A binding site that combines an exposed β-strand with neighbouring helices poses two chemical problems at once. The strand offers backbone groups that need hydrogen-bond partners, while the helices mix nonpolar side chains, which favor burial, with polar ones that are costly to take out of water. The target here was a Roadblock/LAMTOR2 domain-containing protein from Neptunomonas, and its partner was an 86-residue minibinder.

Target sequence: MSQILTKLDKLSGSECSVLFSGTKPIASSFPKDKLLYLKLGHQAFTLIFKQATKTNPDYDEAHIQIGHYRLMCYRVNDTSLFIALLPERSEIHKAQRVLRESRPLFIKMIAKLTQASDKLKPAN

Starting binder: GRMSAREIYRDHLRFARENKKEGREVFIIVLEADEENLTEEEEAAEFMKKLRKFLKKNPGVKFKGPVIFDLVNKTEKEEVEEVMEE

In silico complex, binder last:
Amino acid sequence: MSQILTKLDKLSGSECSVLFSGTKPIASSFPKDKLLYLKLGHQAFTLIFKQATKTNPDYDEAHIQIGHYRLMCYRVNDTSLFIALLPERSEIHKAQRVLRESRPLFIKMIAKLTQASDKLKPAN
Amino acid sequence: GRMSAREIYRDHLRFARENKKEGREVFIIVLEADEENLTEEEEAAEFMKKLRKFLKKNPGVKFKGPVIFDLVNKTEKEEVEEVMEE
């Protein structure tokens, strides 16, 4: 799963990215030295979308600039977020196009990984 | 970094306006910190505390452009908000 995001990073120009299902990062290319950005992004975007969707349930894109890094977040469904970390020289319109066009892929990845996990739970 | 803080703000404003012309609303927050990179959990916790306070004060977010959240300078935040009203 991280190989898919690594290829997507090359297309979007992101340095790293993560796909969340609920609180679980089901796929990630974030290195250890960027995990603080991942943690902050998940917490912040969860709160932002919780509030923004109260007035516009179709809201699906948010950005946070922290210093010279940009976090771009896409709400895949009610419980799933995709977050990319971009350096300041990134082509943001290209990144937006690539990531928005990838939403069907994110939906498929979520469906496969959450359903497979449920079937692997031990009985008893 | 190669971009100043003001150039970064203007880039976000341009992106938000271009998306609005295409009928897309993008919620953007610009959080300034004293350091270029996020390196400490206390910095992240401080950002989250200020973000929660902002969202509580603005429960019905109708803002269609960048929201500027200045950790250090309230005056710069007000100036950028006026530019966003163009």
């Amino acid at each position: 799963m991280s190989q898919i995001l690594t290829k997507l990073d090359k297309l979007s120009g992101s340095e790293c990215s993560v796909l969340f299902s609920g609180t679980k990062p089901i796929a990630s290319s974030f290195p250890k030295d960027k995990l603080l950005y991942l943690k902050l992004g998940h917490q912040a975007f969860t709160l932002i979308f919780k509030q923004a969707t109260k007035t516009n349930p179709d809201y699906d894109e948010a950005h946070i600039q922290i210093g010279h890094y940009r976090l771009m977040c896409y709400r895949v469904n009610d419980t799933s977020l995709f977050i990319a970390l971009l350096p300041e020289r990134s082509e943001i319109h290209k990144a937006q196009r690539v990531l928005r066009e990838s939403r069907p892929l994110f939906i498929k990845m979520i469906a496969k990984l959450t359903q497979a996990s449920d079937k692997l739970k031990p009985a008893n | 970094g190669r971009m100043s803080a003001r150039e970064i703000y203007r880039d976000h404003l341009r992106f938000a306006r271009e998306n609005k012309k295409e009928g897309r609303e993008v919620f953007i927050i610009v959080l300034e910190a004293d350091e270029e990179n996020l390196t400490e959990e206390e910095e992240a916790a401080e950002f989250m505390k200020k973000l929660r306070k902002f969202l509580k004060k603005n429960p019905g977010v109708k803002f269609k452009g960048p929201v500027i959240f200045d950790l250090v300078n309230k005056t710069e935040k007000e100036e950028v908000e006026e530019v966003m009203e163009e």

Every structure and binding effect described here was predicted by computation, and none was measured. Each candidate was made from the reference, the best design up to that point, and compared with it. Mutations always refer to the binder.

## Candidate 1

E18->D, in the binder's first helix, was expected to leave binding about the same. Glutamate had hydrogen-bonded to target H93, and the shorter aspartate kept that bond while resting against the histidine. Either carboxylate could apparently reach this partner. The starting design remained the reference.

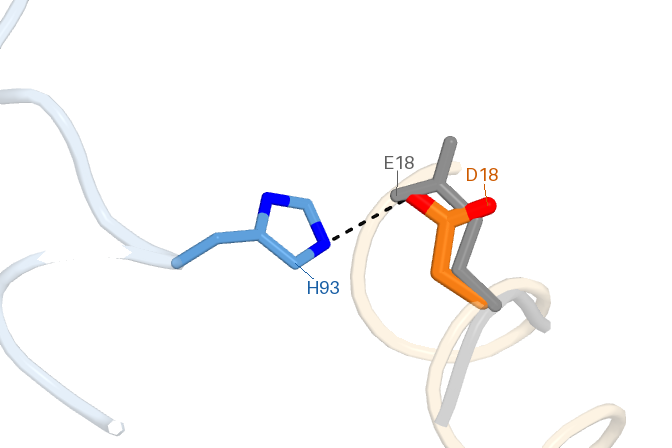
E18->D beside target H93, with the old side chain in gray, the new one in orange and the target in blue. These views use one predicted model apiece and draw its polar contacts as dashes; the text follows the consensus of the predictions, so the two can differ.

## Candidate 2

Together, R6->K, M48->H, L55->F and V61->I were expected to help. In the binder's second helix, M48 had lain against target L40, Q43 and A44; histidine added hydrogen bonds to Q43 and the L40 backbone. Binder F55 lost the leucine's hydrogen bond to target Q51 but extended its packing from L47 and Q51 to I48. In the following loop, valine had only grazed target T55, whereas isoleucine met I48, Q51, A52 and Y59. Position 6 had no steady contact either way.

Fuller coverage of the target helix plausibly outweighed the binder's lost contacts with Y37, although no single mutation could be credited. All four were carried forward in the new reference.

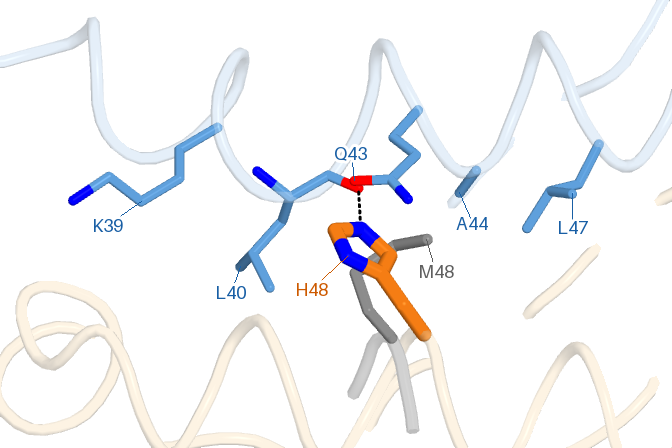
M48->H with target K39, L40, Q43, A44 and L47.

## Candidate 3

No appreciable change was predicted for E25->N. Both residues at this loop position leaned on target Y59, suggesting that the contact did not need a negative charge. The reference stayed as it was.

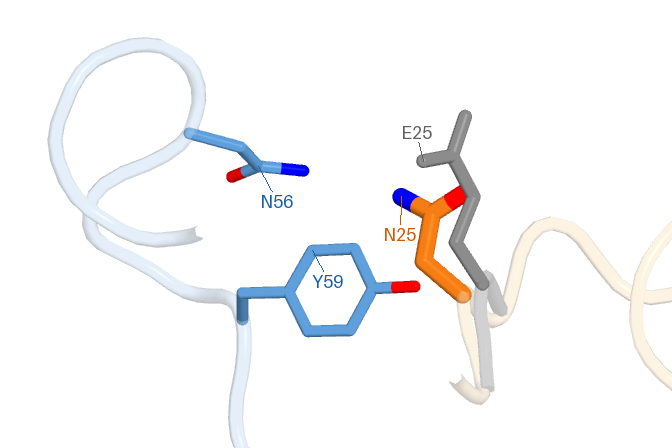
E25->N near target N56 and Y59.

## Candidate 4

The combination of M3->D, A33->T, E35->D and F47->M was expected to hurt greatly and was discarded. In the second helix, binder F47 had bridged target L40, A44 and I64, but methionine reached only L40. Two loop mutations also removed hydrogen bonds, from position 3 to target E88 and from position 35 to target Y37. Position 33 made no steady contact before or after. A flexible chain may have filled the nonpolar patch less well than a ring, but the polar losses could also have mattered.

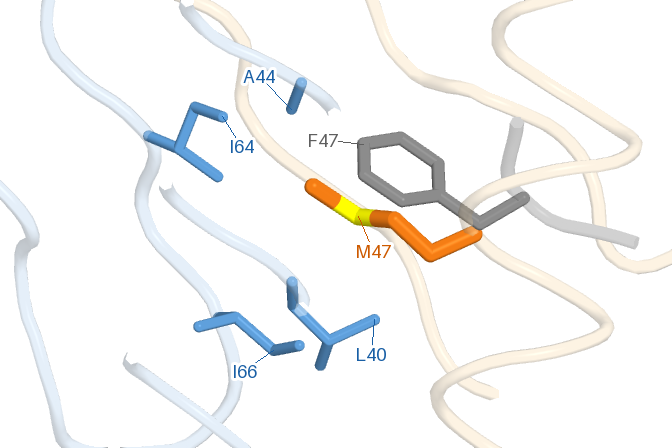
F47->M among target L40, A44, I64 and I66.

## Candidate 5

T39->W was expected neither to help nor to hurt. The loop threonine had scarcely reached target L36, while tryptophan spread across L36, Y37, L40 and I66. Binder L38 meanwhile lost its contact with L36. Covering more nonpolar surface thus brought no predicted gain, and the mutation was not kept.

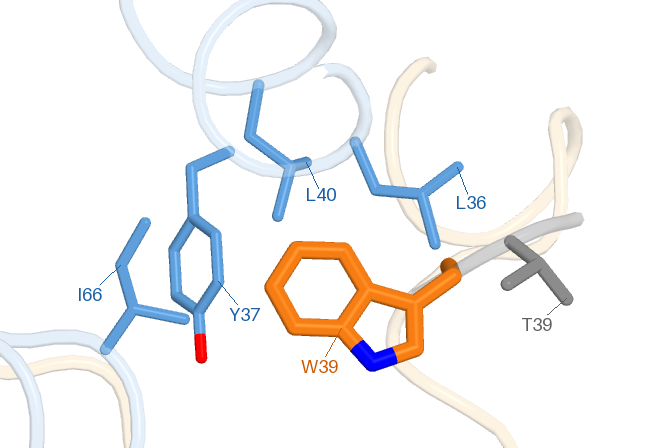
T39->W with target L36, Y37, L40 and I66.

## Candidate 6

F15->L, E25->L, E35->D and P59->S were jointly expected to hurt badly. From the first helix, binder F15 had fitted among target H63, I92, H93 and Q96; leucine retained only I92. Binder D35 again lacked the hydrogen bond to target Y37. Binder L25 still touched target Y59, and position 59 lost only a faint contact with target Q51.

The smaller side chain at 15 was a plausible cause, though it was not tested alone. New polar contacts with target R70 and R100 did not rescue the candidate, which was dropped.

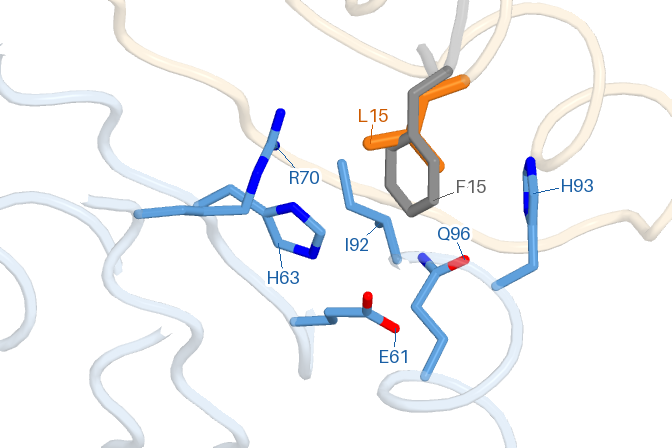
F15->L with target H63, I92, H93 and Q96.

## Candidate 7

With M3->I, I29->V, L51->H and F55->M, binding was expected to suffer greatly. The complex could not be modelled with confidence, so only the old contacts offered clues. Binder M3 had hydrogen-bonded through its backbone to target E88, and I29 had paired with the target strand at H63 and Q65 while touching I64. Binder L51 and F55 had covered target A44, L47, I48 and Q51. A polar histidine may have suited that largely nonpolar surface poorly, but the cause remained uncertain. The reference was retained.

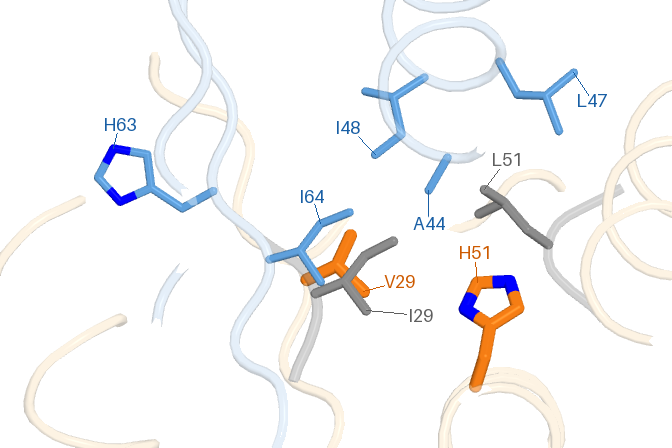
I29->V and L51->H with target A44, L47, I48, H63 and I64.

## Candidate 8

A large loss was predicted for E18->R, E35->D, E41->L and P59->F, which were rejected. The binder adopted a different pose. Arginine at 18 touched target H93 without the former hydrogen bond and placed a positive charge near target R97, probably unfavorably. Positions 35 and 41 had no steady contacts. Binder P59 had brushed target Q51, but the phenylalanine lay against L40 and Q43, a sign of how far the binder had moved.

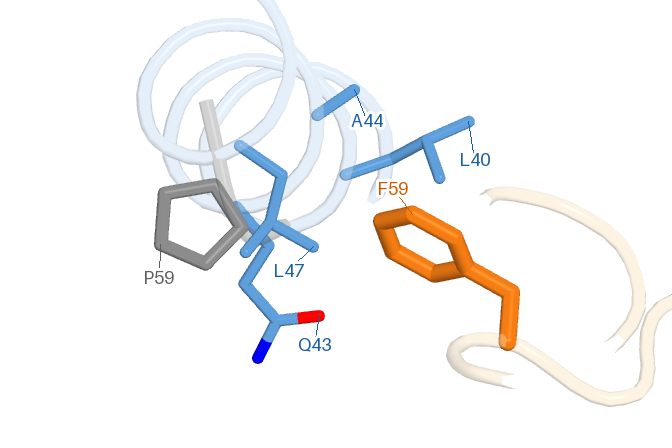
P59->F with target L40, Q43, A44 and L47, the old binder being overlaid on the new pose.

## Candidate 9

On its own, L31->F was expected to hurt severely. Both residues, in the binder's first strand, paired with the backbone of target Q65 and touched I66, so the contacts did not explain the result. One possibility was that the rigid ring fitted poorly in a space suited to leucine. Leucine was kept.

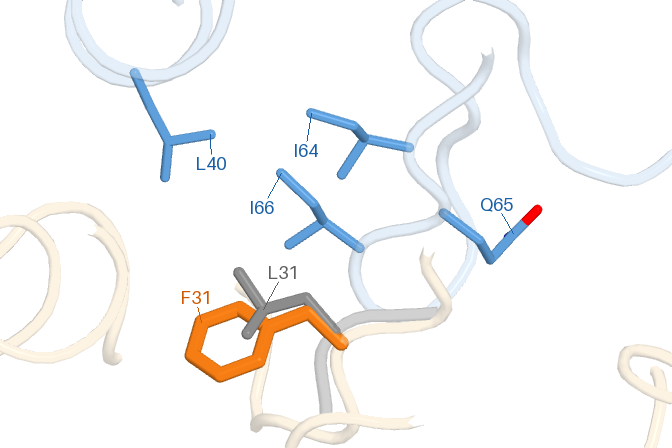
L31->F beside target L40, I64, Q65 and I66.

## Candidate 10

G1->S, F27->W, V30->A and P59->Y were expected to hurt greatly as a set. In the first strand, binder F27 had packed against target I48 and Y59 and paired with the backbone at E61 and H63. Tryptophan kept only a glancing contact with Y59, and alanine at 30 lost the valine's contact with target Q65. The pose changed, bringing binder Y59 against target L40.

Serine added a hydrogen bond to target R89, but disruption of the strand pairing probably outweighed it. None of the mutations was kept.

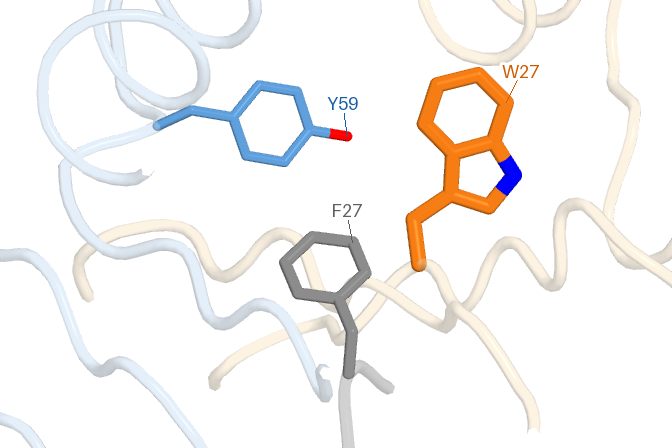
F27->W near target Y59, with the old binder superimposed on the new pose.

## Candidate 11

The set E25->P, H48->M, L51->E and I61->V was expected to hurt heavily and was set aside. Binder L51 had rested on target A44 and L47. Glutamate hydrogen-bonded to target Q43 but brought a charge against nonpolar L40 and A44, where shedding water was probably costly. Valine at 61 lost the isoleucine's steady contacts. Methionine at 48 lay along target K39, L40 and Q43 without the histidine's side-chain hydrogen bonds, while proline at 25 still touched target Y59.

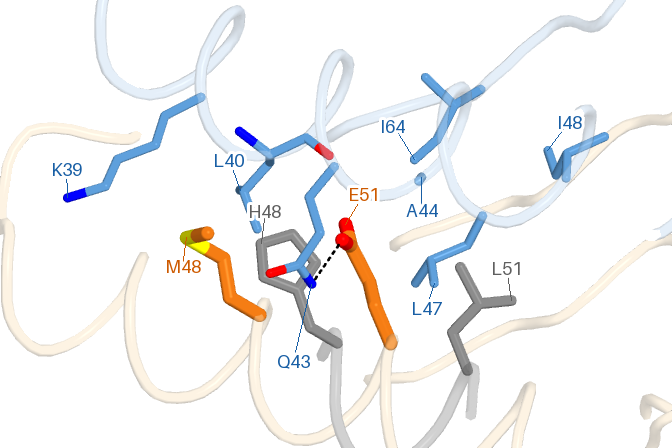
H48->M and L51->E with target K39, L40, Q43, A44 and L47.

## Candidate 12

For F15->L, V26->I, E35->D and F55->L, the prediction was much weaker binding, and the reference stood. Binder L15 reached target I92 and H93 but lost H63 and Q96. Binder I26 kept target E61 yet also lost H63, and L55 no longer reached target I48. Binder D35 traded the hydrogen bond with target Y37 for contact with H68. Since F15->L had been accompanied by E35->D both times, their effects could not be separated.

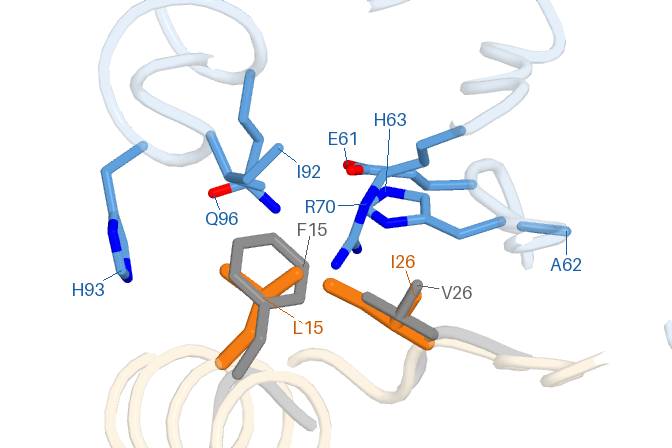
F15->L and V26->I with target E61, H63, I92, H93 and Q96.

## Candidate 13

E43->Q, in the second helix, was expected to help. Both side chains merely skimmed target L40, although binder L31 gained contact with that leucine and binder L38 lost target L36. These changes explained little. A neutral amide may have been easier than a carboxylate to place beside a nonpolar patch. This candidate became the reference.

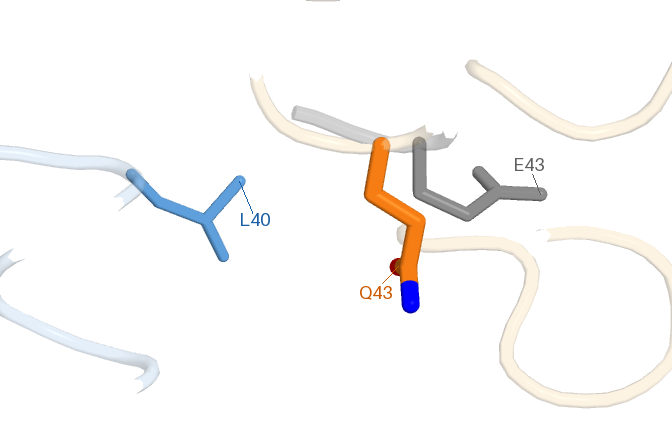
E43->Q beside target L40.

## Candidate 14

R2->K was expected to make little difference. Near the binder's N-terminus, both residues lay against target H68, and the exchange preserved a long, positively charged side chain. Arginine was retained.

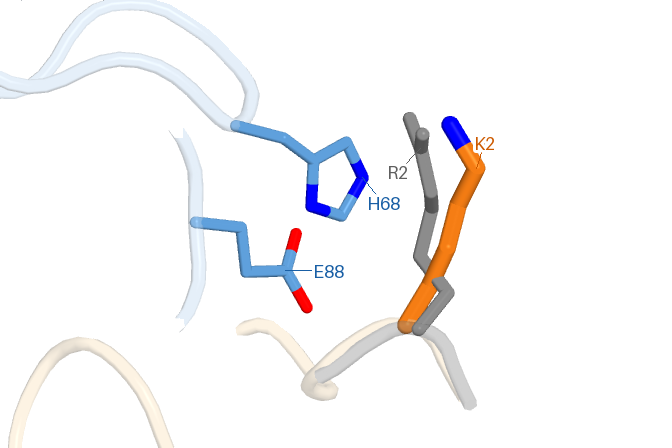
R2->K near target H68 and E88.

## Candidate 15

The single mutation D70->F, in the binder's second strand, was expected to help and was adopted. Aspartate had made no steady target contact, whereas phenylalanine rested on target Q65. The pose also shifted. Binder E22 and E40 gained hydrogen bonds to target H93 and Y37, respectively, while binder D11 lost its salt bridge to target R70 and binder H12 its hydrogen bond to Q65.

The second strand now paired with the target in place of the first. Replacing a charge with a nonpolar ring may have made this arrangement favorable, so the benefit probably extended beyond the ring's own contact.

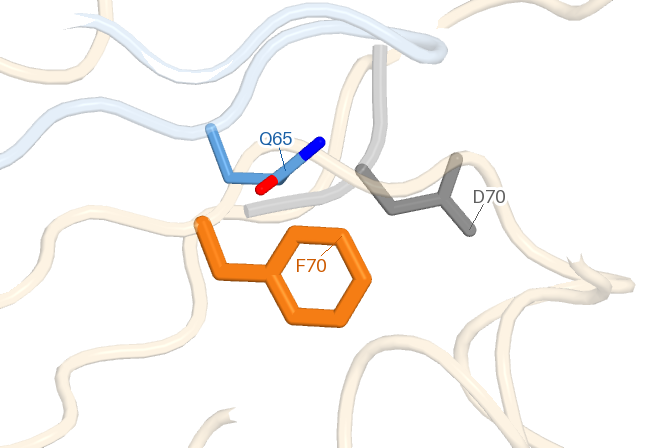
D70->F beside target Q65, with the old binder overlaid on the new pose.

## Candidate 16

H12->N, E40->I, G60->T and K62->R were expected to have little net effect and were not kept. Binder N12 preserved a hydrogen bond to target R70 but lost contact with Q65. Isoleucine at 40 exchanged the hydrogen bond to target Y37 for packing against L36, Y37 and I66. Binder R62 added a hydrogen bond to the backbone of target T55, which position 60 still only grazed. Gains and losses may have cancelled.

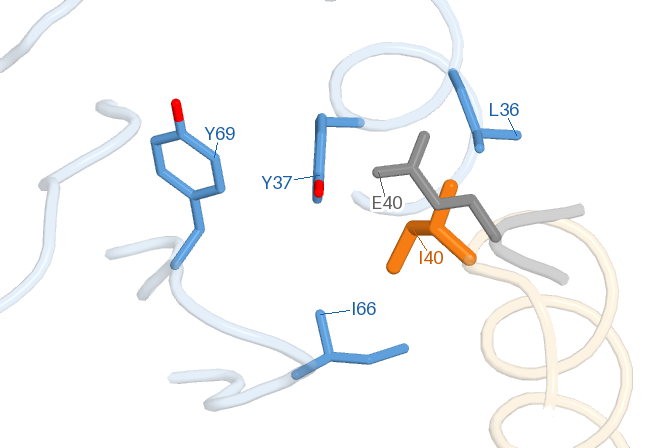
E40->I with target L36, Y37, I66 and Y69.

## Candidate 17

Binding was expected to stay about level with H48->L. Histidine had hydrogen-bonded to target Q43; leucine instead covered L40, Q43 and A44. In this pose, nonpolar packing seemed an adequate substitute for the polar bond. The reference kept histidine.

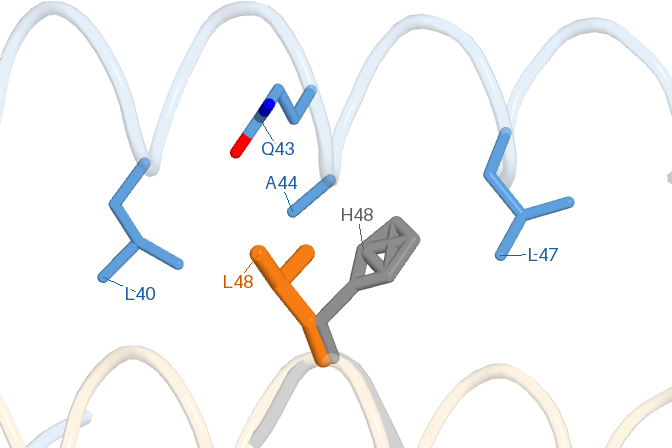
H48->L with target L40, Q43, A44 and L47.

## Candidate 18

F55->T was likewise expected neither to help nor to hurt. Threonine kept target L47 and Q51 but lost I48, and binder I61 lost its backbone hydrogen bond to target T55. The ring therefore appeared dispensable in this pose, perhaps because binder L51 and F69 also covered target I48. The reference was unchanged.

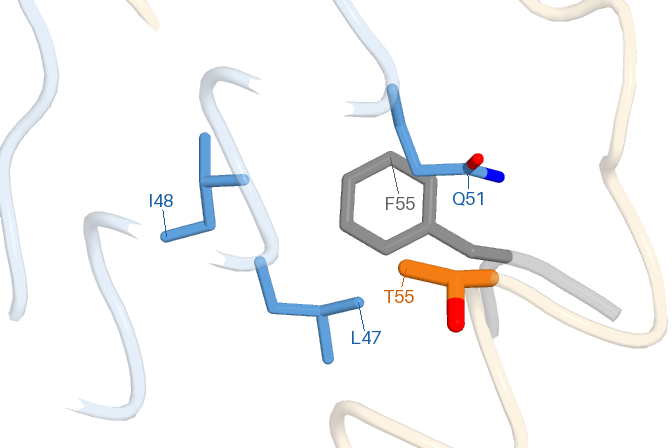
F55->T with target L47, I48 and Q51.

## What the predictions favored

Candidate 15 was the best design overall, with a confidently modelled interface and far better predicted binding than the start. It carried R6->K, E43->Q, M48->H, L55->F, V61->I and D70->F.

Final binder: GRMSAKEIYRDHLRFARENKKEGREVFIIVLEADEENLTEEEQAAEFHKKLRKFFKKNPGIKFKGPVIFFLVNKTEKEEVEEVMEE

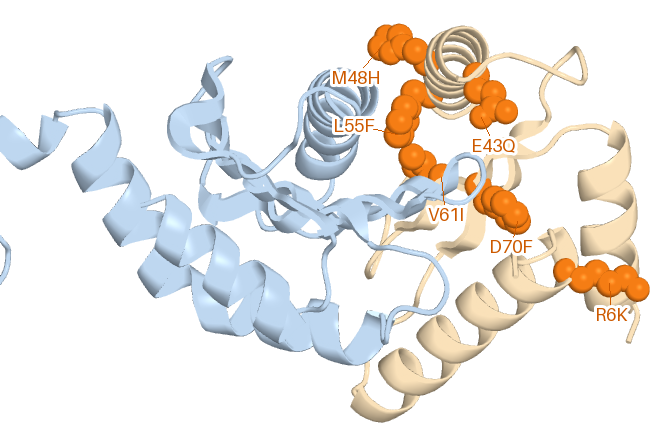
The final complex, with the target in pale blue, the binder in pale orange and side chains that differ from the start as orange spheres.

The predictions favored a binder strand paired with target H63 and Q65, finally supplied by V67, F69 and L71, with a nonpolar ring at binder position 70. Beside it, they favored hydrophobic cover for target A44, L47, I48 and I64 from binder F47 and L51, and neutral glutamine over glutamate at binder position 43. Binder F15 covered target H63, I92, H93 and Q96, with hydrogen-bonding neighbours at 19 and 22. The evidence for the side chains at 15, 47 and 51 came only from combined mutations.

Binder positions 2, 25, 39, 48 and 55 tolerated individual substitutions, and extra contacts alone did not ensure a predicted gain. The clearest mutation to avoid, at least in the earlier pose, was L31->F. Less certainly, the predictions argued against shortening E35, enlarging F27, replacing the rings at 15 and 47, putting a polar residue at 51, or placing a positive charge near target R97.